# Mutating a minibinder against a bacterial methylmalonyl-CoA epimerase

One glutamate stands out at this site on bacterial methylmalonyl-CoA epimerase. It sits on a strand beside histidines, and an arginine from the starting design reaches in to pair with it. That design is an 83-residue minibinder with a long N-terminal loop followed by two helices. Every structure and effect on binding described here is a computational judgment, not a measurement.

Target sequence: MIEDKILKINKIDHIGIAVKSLDDVKTFYSNVLKLDAFDVEEVESQGVKILAFKVGDSKIEFLEAIKDDSPIKKFVEKKGSGIHHIAYEVDNIEEALDELESEGVVLIDKKPRRGLHNKKIAFLHPKSSSGILTELVEK

Starting binder: GRRRRGGEAAALYEFAFNYGPPATEEEIIDDIAYIAELKAKLAATTDPELREMLEDVIDLKELRLAIEIRSLAKRRAAERRRQ

Predicted structure:
């Protein structure tokens, strides 16, 4: 067993979940589970509404299509409502990518890219993650 | 108990928690370039599984880019009102 294991998943940073409607999401997650909600964000240019909840240090982000040509509409029609992607936090993304590649994980990029808030991100091929779009986010 | 917001402090924290500091112009430019690179990879591959993944990632990055642009625009409008 290698002592200098570099890959460590700290937490789920967020989960993106595609849904048909935010109304049922609000009823269950806000009123029943009593989770702290962020404000609903409507992204008209992409035809998507977003409602997110804070769960500890993680977030759950629900995505509803509001236009027929939305990528979220396409997703729900093809795959149904469900998890769109999961993002995991790592300490050092370059080291994480090197370790994953040595284990045979298919990478879209061998080098990380900038994401929201200047955090480094990278996406893994779903073939390596059981068909679930998987993202790494650097702390 | 039902969650209720009572003040400006709560509104400021929700804004910060949702997105943190707004994207800089440099970050937006980098995201545009990254999306262009992903589209070039999509055009260059025939592997159906890679094509599907690239389409999903491009869609997600374009959504995030739109959010970044709106967030920066809102921040700049708020700064002008304070001046």
């Amino acid at each position: 067993m290698i002592e200098d294991k570099i890959l460590k998943i700290n937490k789920i940073d967020h989960i993106g979940i595609a849904v048909k409607s935010l109304d049922d999401v609000k009823t269950f997650y806000s009123n029943v589970l009593k989770l702290d909600a962020f404000d609903v964000e409507e992204v008209e240019s992409q035809g998507v509404k977003i409602l997110a909840f804070k769960v500890g240090d993680s977030k759950i982000e629900f995505l509803e299509a509001i236009k027929d040509d939305s990528p979220i509409k396409k997703f729900v029609e093809k795959k149904g409502s469900g998890i769109h992607h999961i993002a995991y936090e790592v300490d050092n993304i370059e080291e994480a990518l090197d370790e994953l590649e040595s284990e045979g994980v298919v990478l879209i990029d061998k080098k990380p890219r900038r994401g929201l808030h200047n955090k480094k991100i990278a996406f893994l091929h779903p073939k390596s993650s059981s068909g679930i779009l998987t993202e790494l986010v650097e702390k | 108990g039902r969650r209720r917001r009572g003040g400006e402090a709560a509104a400021l924290y929700e804004f910060a928690f949702n997105y943190g500091p707004p994207a800089t112009e440099e970050e937006i430019i980098d995201d545009i370039a990254y999306i262009a690179e992903l589209k070039a990879k999509l055009a260059a591959t025939t592997d159906p599984e890679l094509r599907e993944m690239l389409e999903d990632v491009i869609d997600l990055k374009e959504l995030r880019l739109a959010i970044e642009i709106r967030s920066l625009a809102k921040r700049r409008a708020a700064e002008r009102r304070r001046q």

Each mutant is made from, and compared with, the incumbent, meaning the best design up to that point. Mutations are always in the binder.

## 1. p.Met53Ala

With p.Met53Ala in helix 2, the mutant comes out ahead of the starting design in the prediction. The methionine lies against the target's Ile108, His125, Pro126 and Leu133, whereas alanine reaches only Pro126. Elsewhere, binder Phe17 gains contact with target Leu116, and binder Glu27 with target Arg114.

A side chain that touches more of the target is not necessarily a better fit. The long methionine may crowd this spot, and a lone methyl group may let the binder settle more comfortably. The mutant becomes the incumbent.

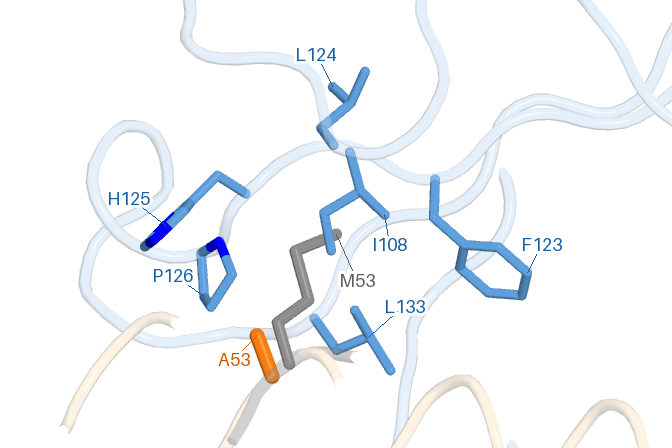
The p.Met53Ala site with target Ile108, Phe123, Leu124, His125, Pro126 and Leu133, showing the old side chain in gray, the new one in orange and target residues in blue. Throughout, dashed lines are the polar contacts of just the one model drawn; the text follows the consensus of the predictions, so the two can differ.

## 2. p.Ala33Glu and p.Lys74Arg

This mutant combines p.Ala33Glu in helix 1 with p.Lys74Arg in helix 2, and it comes out ahead in the prediction. Binder Ala33 has no lasting contact with the target, and the glutamate only grazes target Arg113. Binder position 74 makes no stable contact as either lysine or arginine.

Binder Pro21 gains a backbone hydrogen bond to target His117, and binder Lys61 meets target Ile121. Binder Glu27 and Glu49 lose their packing against target Arg114 and Lys127, respectively. Extra negative charge near Arg113 could help, but neither mutation is tested alone, so the credit cannot be assigned. Both are carried forward.

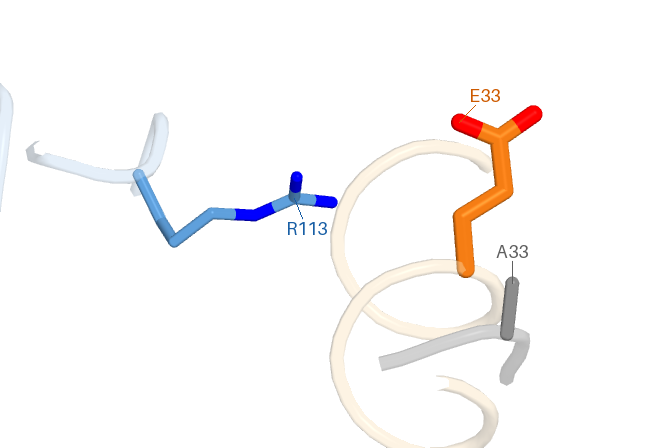
The p.Ala33Glu mutation beside target Arg113.

## 3. p.Ala16Gly

The loop mutation p.Ala16Gly leaves the prediction about level with the incumbent. Alanine makes a backbone hydrogen bond to target Lys59 and rests against target Glu61. The more flexible glycine keeps neither interaction and just brushes target Asp39, which suggests that the alanine's contacts contribute little. Ala16 stays.

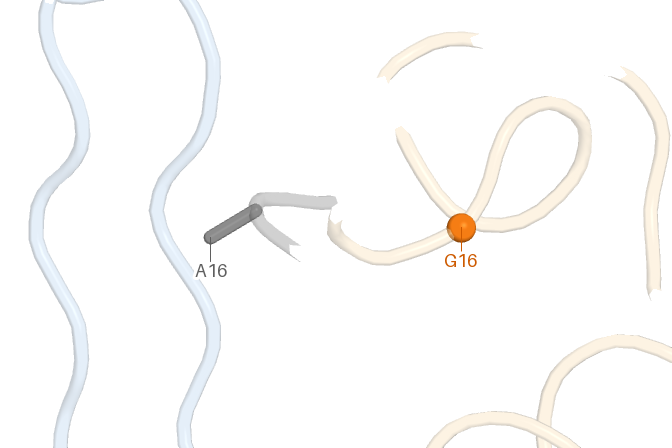
The p.Ala16Gly site, with the old binder overlaid on the new pose and no target residue near enough to draw.

## 4. p.Glu68Gln

In helix 2, p.Glu68Gln comes out neither ahead nor behind in the prediction. The glutamate skims target Leu116, and glutamine sits more fully against it. A neutral amide is an easier neighbor for leucine than a charged carboxylate, but the closer contact brings no evident advantage. The incumbent keeps Glu68.

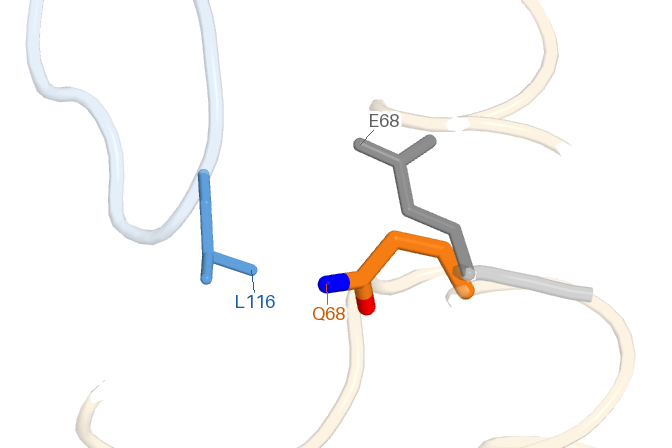
The p.Glu68Gln mutation next to target Leu116.

## 5. p.Glu49Ile

The prediction puts p.Glu49Ile, in helix 2, behind the incumbent. Glutamate forms a salt bridge with target Lys127, while isoleucine leans on target His125 instead. The added nonpolar contact apparently does not make up for losing a negative charge near the lysine. The mutation is dropped.

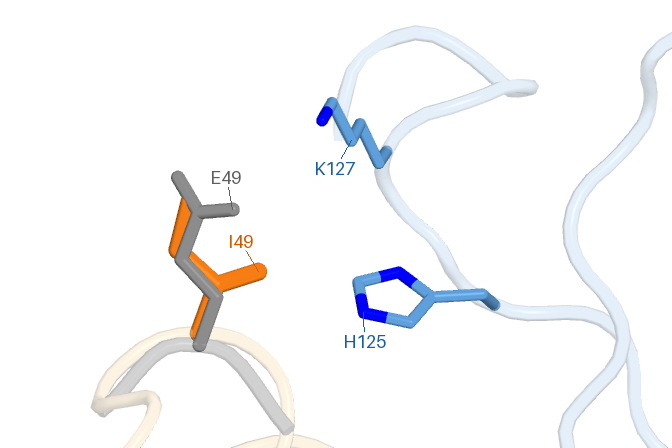
The p.Glu49Ile mutation with target His125 and Lys127.

## 6. p.Arg70Leu

Introducing p.Arg70Leu into helix 2 gives a predicted result about even with the incumbent. Arginine forms a salt bridge with target Glu41 and a hydrogen bond to the backbone of target Glu42. Leucine can make neither and has only glancing contact with target Glu41, Glu42 and Val43.

Meanwhile, binder Ile67 picks up contact with target Ile50. That might offset the loss, or the arginine's polar bonds may simply be worth little in competition with water. Arg70 is retained.

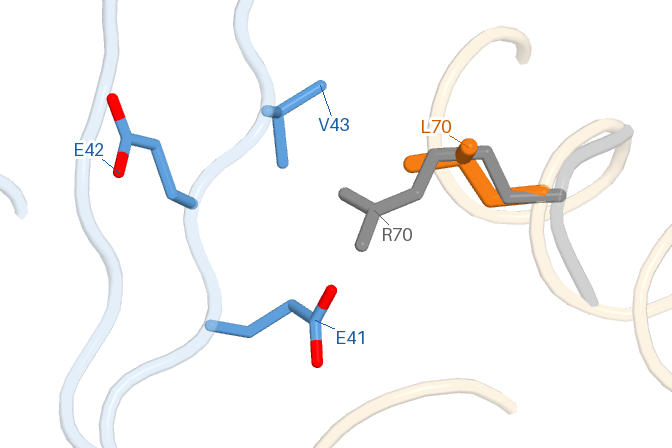
The p.Arg70Leu mutation alongside target Glu41, Glu42 and Val43.

## 7. p.Arg4His

Near the N-terminus, p.Arg4His makes no appreciable difference to the prediction. Neither residue holds a consistent contact with the target, so this part of the loop probably lies outside the working interface. The incumbent stands.

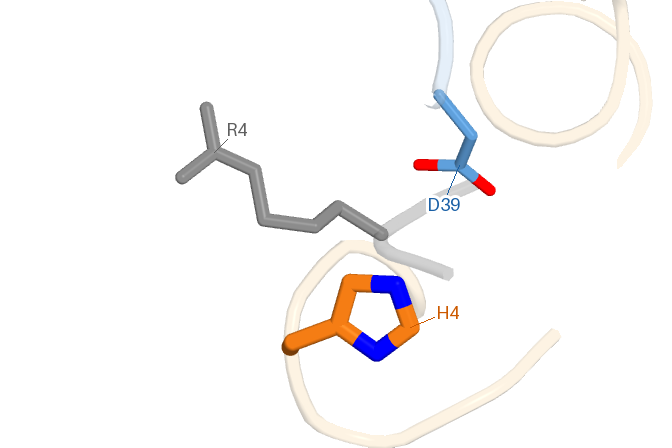
The p.Arg4His site and target Asp39, with the old binder overlaid on the new pose.

## 8. p.Phe15Pro

The mutant carrying p.Phe15Pro in the loop comes out ahead in the prediction. Phenylalanine lies against target Glu41, whereas proline has only a light touch on target Phe38. These contacts do not explain the gain. Proline restricts the backbone and may help hold the loop in a useful shape, though that is an inference from its chemistry. Pro15 joins the incumbent.

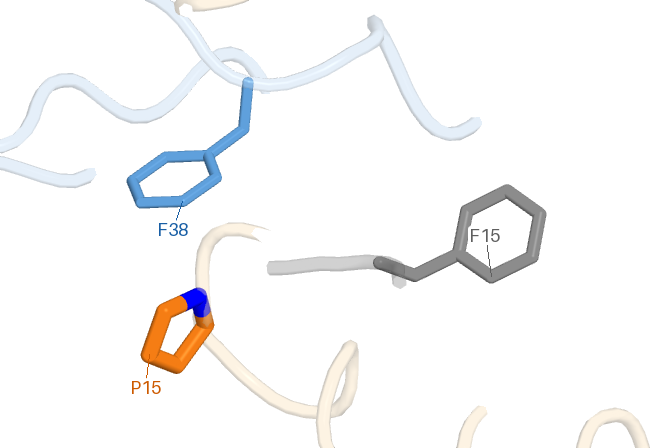
The p.Phe15Pro site and target Phe38, with the old binder overlaid on the new pose.

## 9. p.Ala53Asp

With p.Ala53Asp in helix 2, the design comes out far behind in the prediction. Alanine touches only target Pro126. Aspartate keeps that contact and adds packing and a hydrogen bond with target His125, but neighboring binder Glu52 loses its salt bridge to target Lys79.

A carboxylate is costly to strip of water, and pressing one into this largely nonpolar spot probably outweighs the new hydrogen bond. Together with the methionine result, this suggests that position 53 suits a side chain that is both small and uncharged. Ala53 remains.

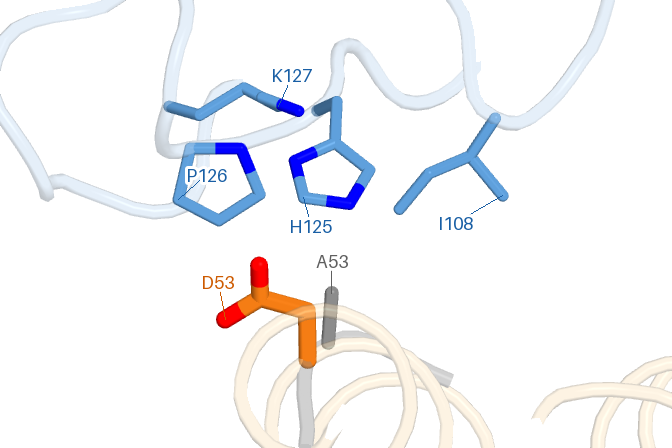
The p.Ala53Asp mutation among target Ile108, His125, Pro126 and Lys127.

## 10. p.Ile67Phe

The helix 2 mutation p.Ile67Phe roughly ties with the incumbent in the prediction. Isoleucine rests on target Val43, and the larger ring covers both Val43 and target Glu41. Binder Tyr13 gains contacts with target Ala37 and Val40, including a hydrogen bond to the Val40 backbone, while binder Leu63 loses touch with target Ile50.

There seems to be room for an aromatic ring, but the rearranged contacts yield no net benefit. The mutation is not kept.

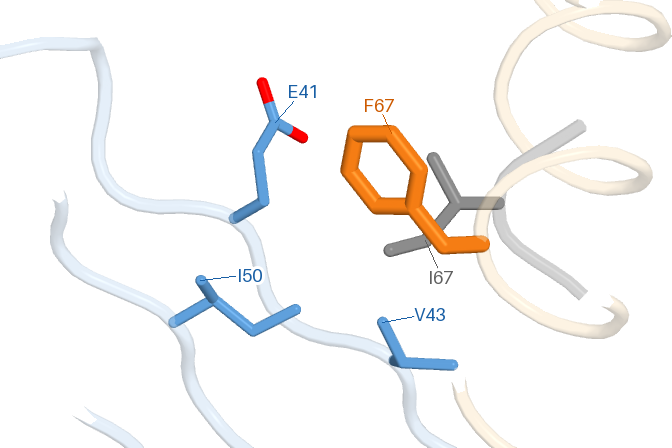
The p.Ile67Phe mutation with target Glu41, Val43 and Ile50.

## 11. p.Pro21Ile and p.Leu63Trp

Pairing p.Pro21Ile in the loop with p.Leu63Trp in helix 2 leaves the mutant far behind in the prediction. In the incumbent, Pro21 rests against target His117 and makes a backbone hydrogen bond to it, while Leu63 nestles among target Val43, Gln46, Val48 and Ile50.

The mutant cannot be placed on the target with confidence, so its contacts are unknown. Tryptophan may be too bulky for the leucine's pocket, losing proline may loosen the loop, or both may matter. Neither mutation is carried forward.

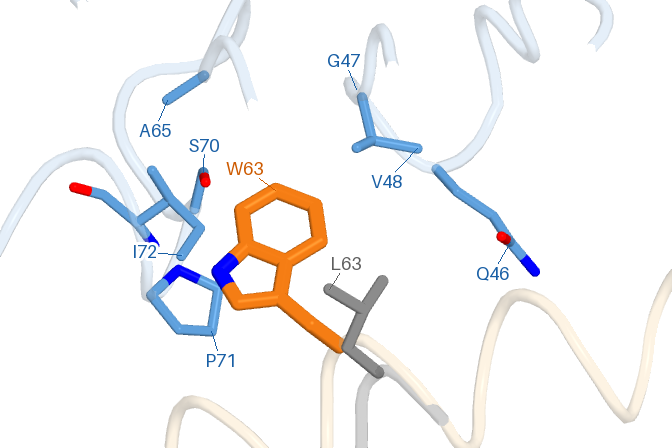
The p.Leu63Trp mutation with target Gln46, Gly47, Val48, Ala65, Ser70, Pro71 and Ile72.

## 12. p.Tyr19Trp

For p.Tyr19Trp in the loop, the predicted outcome is essentially unchanged. Both aromatic side chains lie against target Phe38, and the tryptophan version also makes a backbone hydrogen bond to target His117. A larger ring appears to be tolerated without adding anything useful. The incumbent is unchanged.

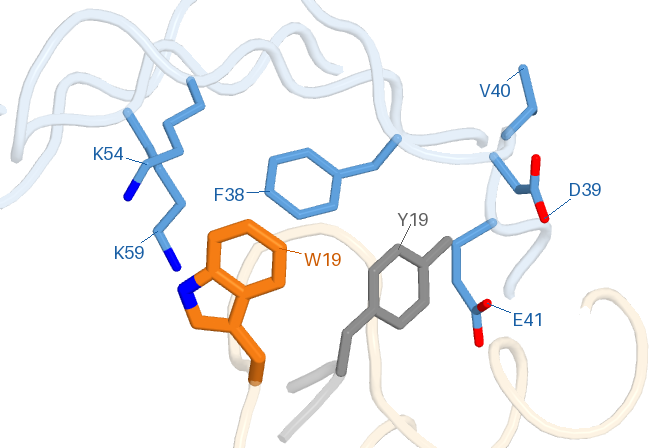
The p.Tyr19Trp mutation with target Phe38, Asp39, Val40, Glu41, Lys54 and Lys59.

## 13. p.Arg70Leu

Made on an incumbent that now contains Pro15, p.Arg70Leu again comes out about level in the prediction. The salt bridge to target Glu41 and the hydrogen bond to the target Glu42 backbone give way to faint contacts with those residues and Val43.

This time binder Ile67 gains no contact, which favors the reading that the arginine's polar bonds are dispensable. Leucine offers no advantage either, so Arg70 stays.

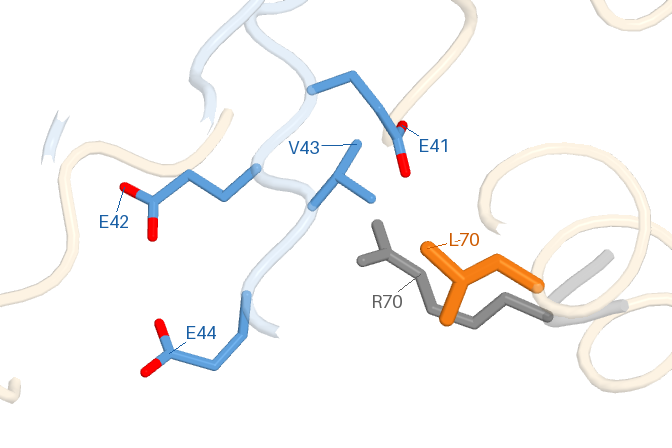
The p.Arg70Leu mutation beside target Glu41, Glu42, Val43 and Glu44.

## 14. p.Tyr19Glu

The loop mutation p.Tyr19Glu comes out ahead in the prediction. Glutamate preserves the tyrosine's contact with target Phe38 and adds a salt bridge to target Lys54. Binder Phe17 also gains a backbone hydrogen bond to target Lys59, while binder Lys61 loses contact with target Phe123.

Glutamate can lay its methylene groups against a ring while presenting its charge to a lysine. That pairing plausibly supplies what tyrosine and tryptophan lack. This mutant takes over as the incumbent.

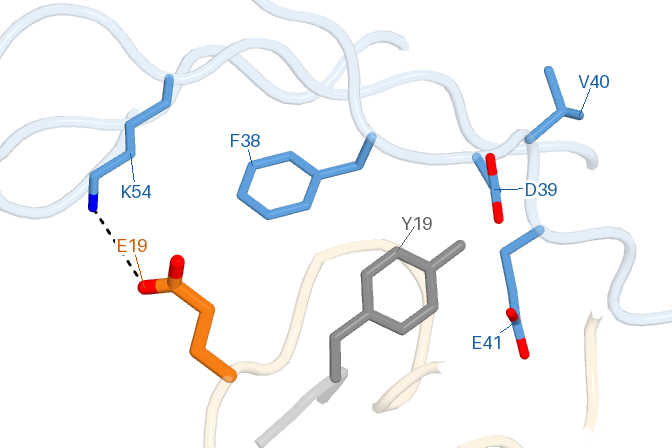
The p.Tyr19Glu mutation with target Phe38, Asp39, Val40, Glu41 and Lys54.

## 15. p.Glu49Asn

In the prediction, the helix 2 mutation p.Glu49Asn comes out behind. In this incumbent the glutamate only skirts target His125 and Lys127, and asparagine retains just the slight contact with His125. Binder Leu60 gains contact with target His84.

Such small changes explain little on their own. However, both isoleucine and asparagine remove the negative charge and both fall behind, so attraction to Lys127 may matter even without a persistent salt bridge. Glu49 is kept.

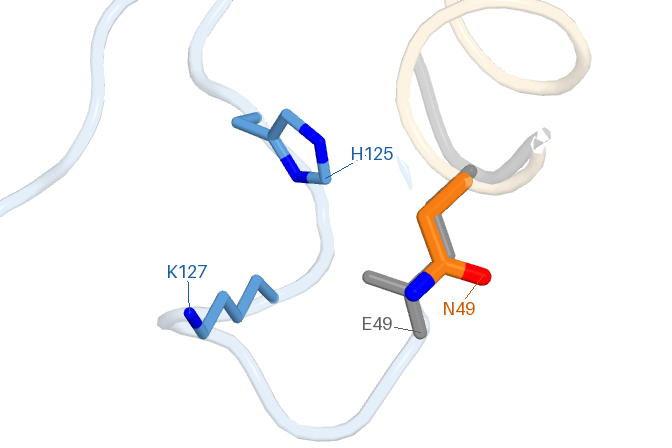
The p.Glu49Asn mutation near target His125 and Lys127.

## 16. p.Phe17Tyr and p.Tyr34Met

Together, p.Phe17Tyr in the loop and p.Tyr34Met in helix 1 come out behind in the prediction. Tyr17 keeps the phenylalanine's contacts with target Ile50, Ala52 and Glu61, extends to target Glu41 and Leu116, and hydrogen bonds to Glu61. Its backbone hydrogen bond switches from target Lys59 to His117. Met34 still touches target Arg113 but gives up the tyrosine's packing and hydrogen bond with target Asp109.

Binder Pro15 gains contacts with target Phe38 and Asp39, and binder Val57 with target Ile108. However, binder Asn18 leaves target Leu116, and binder Glu19 loses both target Phe38 and Lys54. Either the shifted loop or the loss at Asp109 could be responsible, and the two cannot be separated here. Both mutations are discarded.

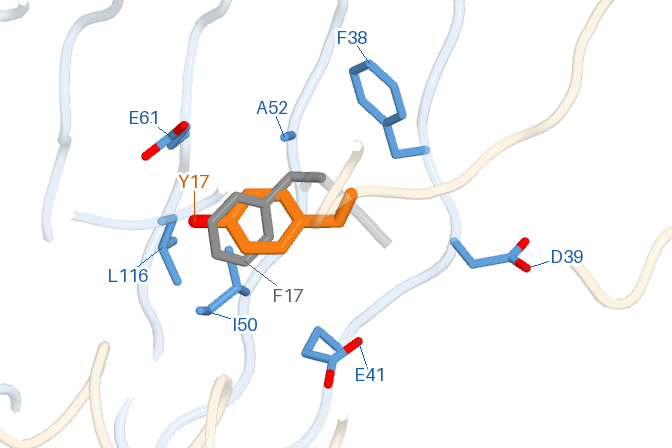
The p.Phe17Tyr mutation with target Phe38, Asp39, Glu41, Ile50, Ala52, Glu61 and Leu116.

## 17. p.Glu26Asn

The mutant with p.Glu26Asn in helix 1 falls behind the incumbent in the prediction. Glutamate lies along target Arg114 and forms a salt bridge with it, while the shorter, neutral asparagine has no sustained target contact.

Binder Asp30 loses its own salt bridge to Arg114 as well. Binder Asn18 and Glu27 come away from target Leu116, although binder Glu68 gains contact there. Glu26 therefore seems to support a wider network around the arginine, and it is retained.

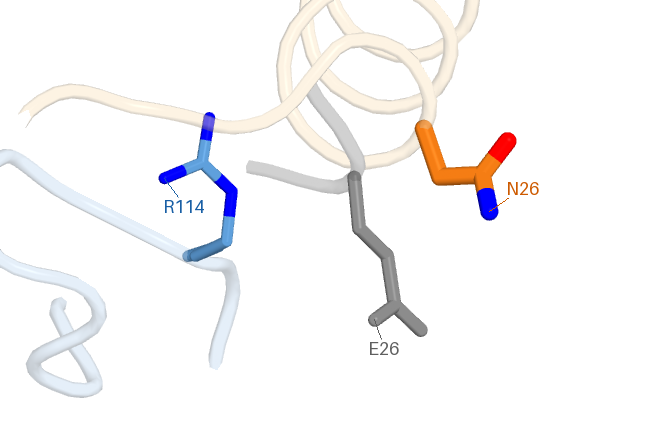
The p.Glu26Asn mutation and target Arg114.

## 18. p.Glu19Pro

Placing p.Glu19Pro in the loop puts the design behind in the prediction. Proline maintains contact with target Phe38 and makes a backbone hydrogen bond to target His117, but the salt bridge to target Lys54 disappears. Binder Glu49 sits closer against target His125 and Lys127.

Tyrosine, tryptophan, glutamate and proline all touch Phe38 from this position, yet only glutamate pairs with Lys54. Its charge is thus the likeliest source of its advantage. Glu19 stays.

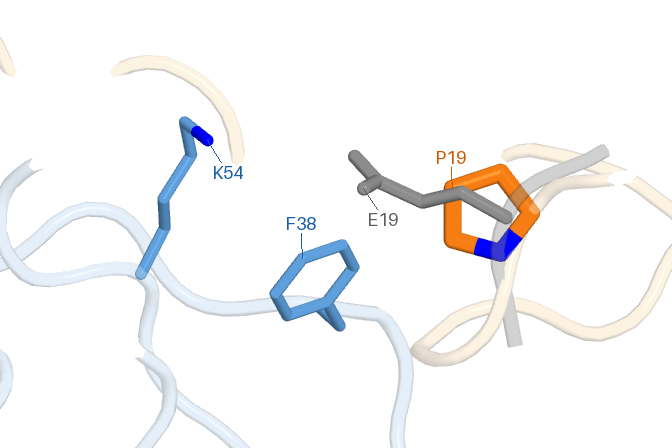
The p.Glu19Pro mutation with target Phe38 and Lys54.

## The resulting design

The best design overall is mutant 14, which carries p.Phe15Pro, p.Tyr19Glu, p.Ala33Glu, p.Met53Ala and p.Lys74Arg. It comes out far ahead of the starting design in the prediction, and its interface is modelled with confidence.

Final binder: GRRRRGGEAAALYEPAFNEGPPATEEEIIDDIEYIAELKAKLAATTDPELREALEDVIDLKELRLAIEIRSLARRRAAERRRQ

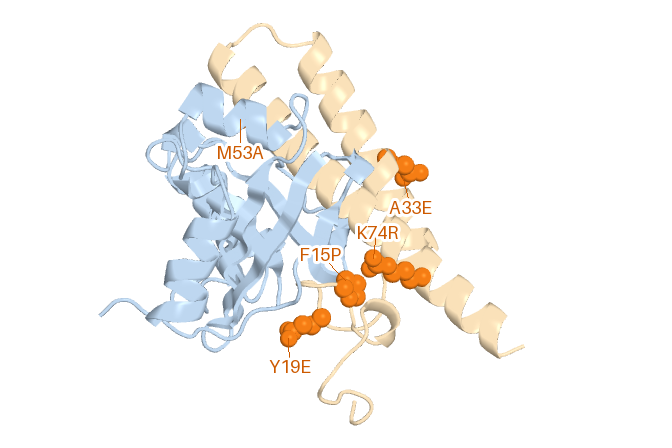
The whole final complex, with the target in pale blue, the binder in pale orange and side chains that differ from the start as orange spheres.

## What this target wants from a binder

The predictions favor acidic side chains facing the target's basic residues. The clearest cases are binder Glu19 with target Lys54, binder Glu26 (alongside Asp30) with target Arg114, and probably binder Glu49 near target Lys127. The model also pairs binder Glu37 with target Arg113, and binder Glu52, Asp56 and Asp59 with the target's Lys74, Lys78 and Lys79 patch, though these positions are not mutated.

Helix 2 supplies the modelled nonpolar core. Binder Val57 and Leu60 meet target Phe123, binder Leu63 fits among target Val43, Val48 and Ile50, and binder Ile67 covers Val43. Position 53 fares best as a small, uncharged alanine against target Pro126. Binder Arg64, also untested, bonds to target Glu135 and His14. In the loop, the predictions favor proline at position 15, while positions 4 and 16, like 67, 68 and 70 in helix 2, tolerate the substitutions tried.

The predictions argue against methionine and especially aspartate at position 53, and against removing the negative charge at 19, 26 or 49. Binder Phe17, Pro21, Tyr34 and Leu63 are safest left alone, although the evidence comes only from paired mutations. Throughout, the predictions tend to favor a matching charge and a comfortable fit over added bulk or extra contacts.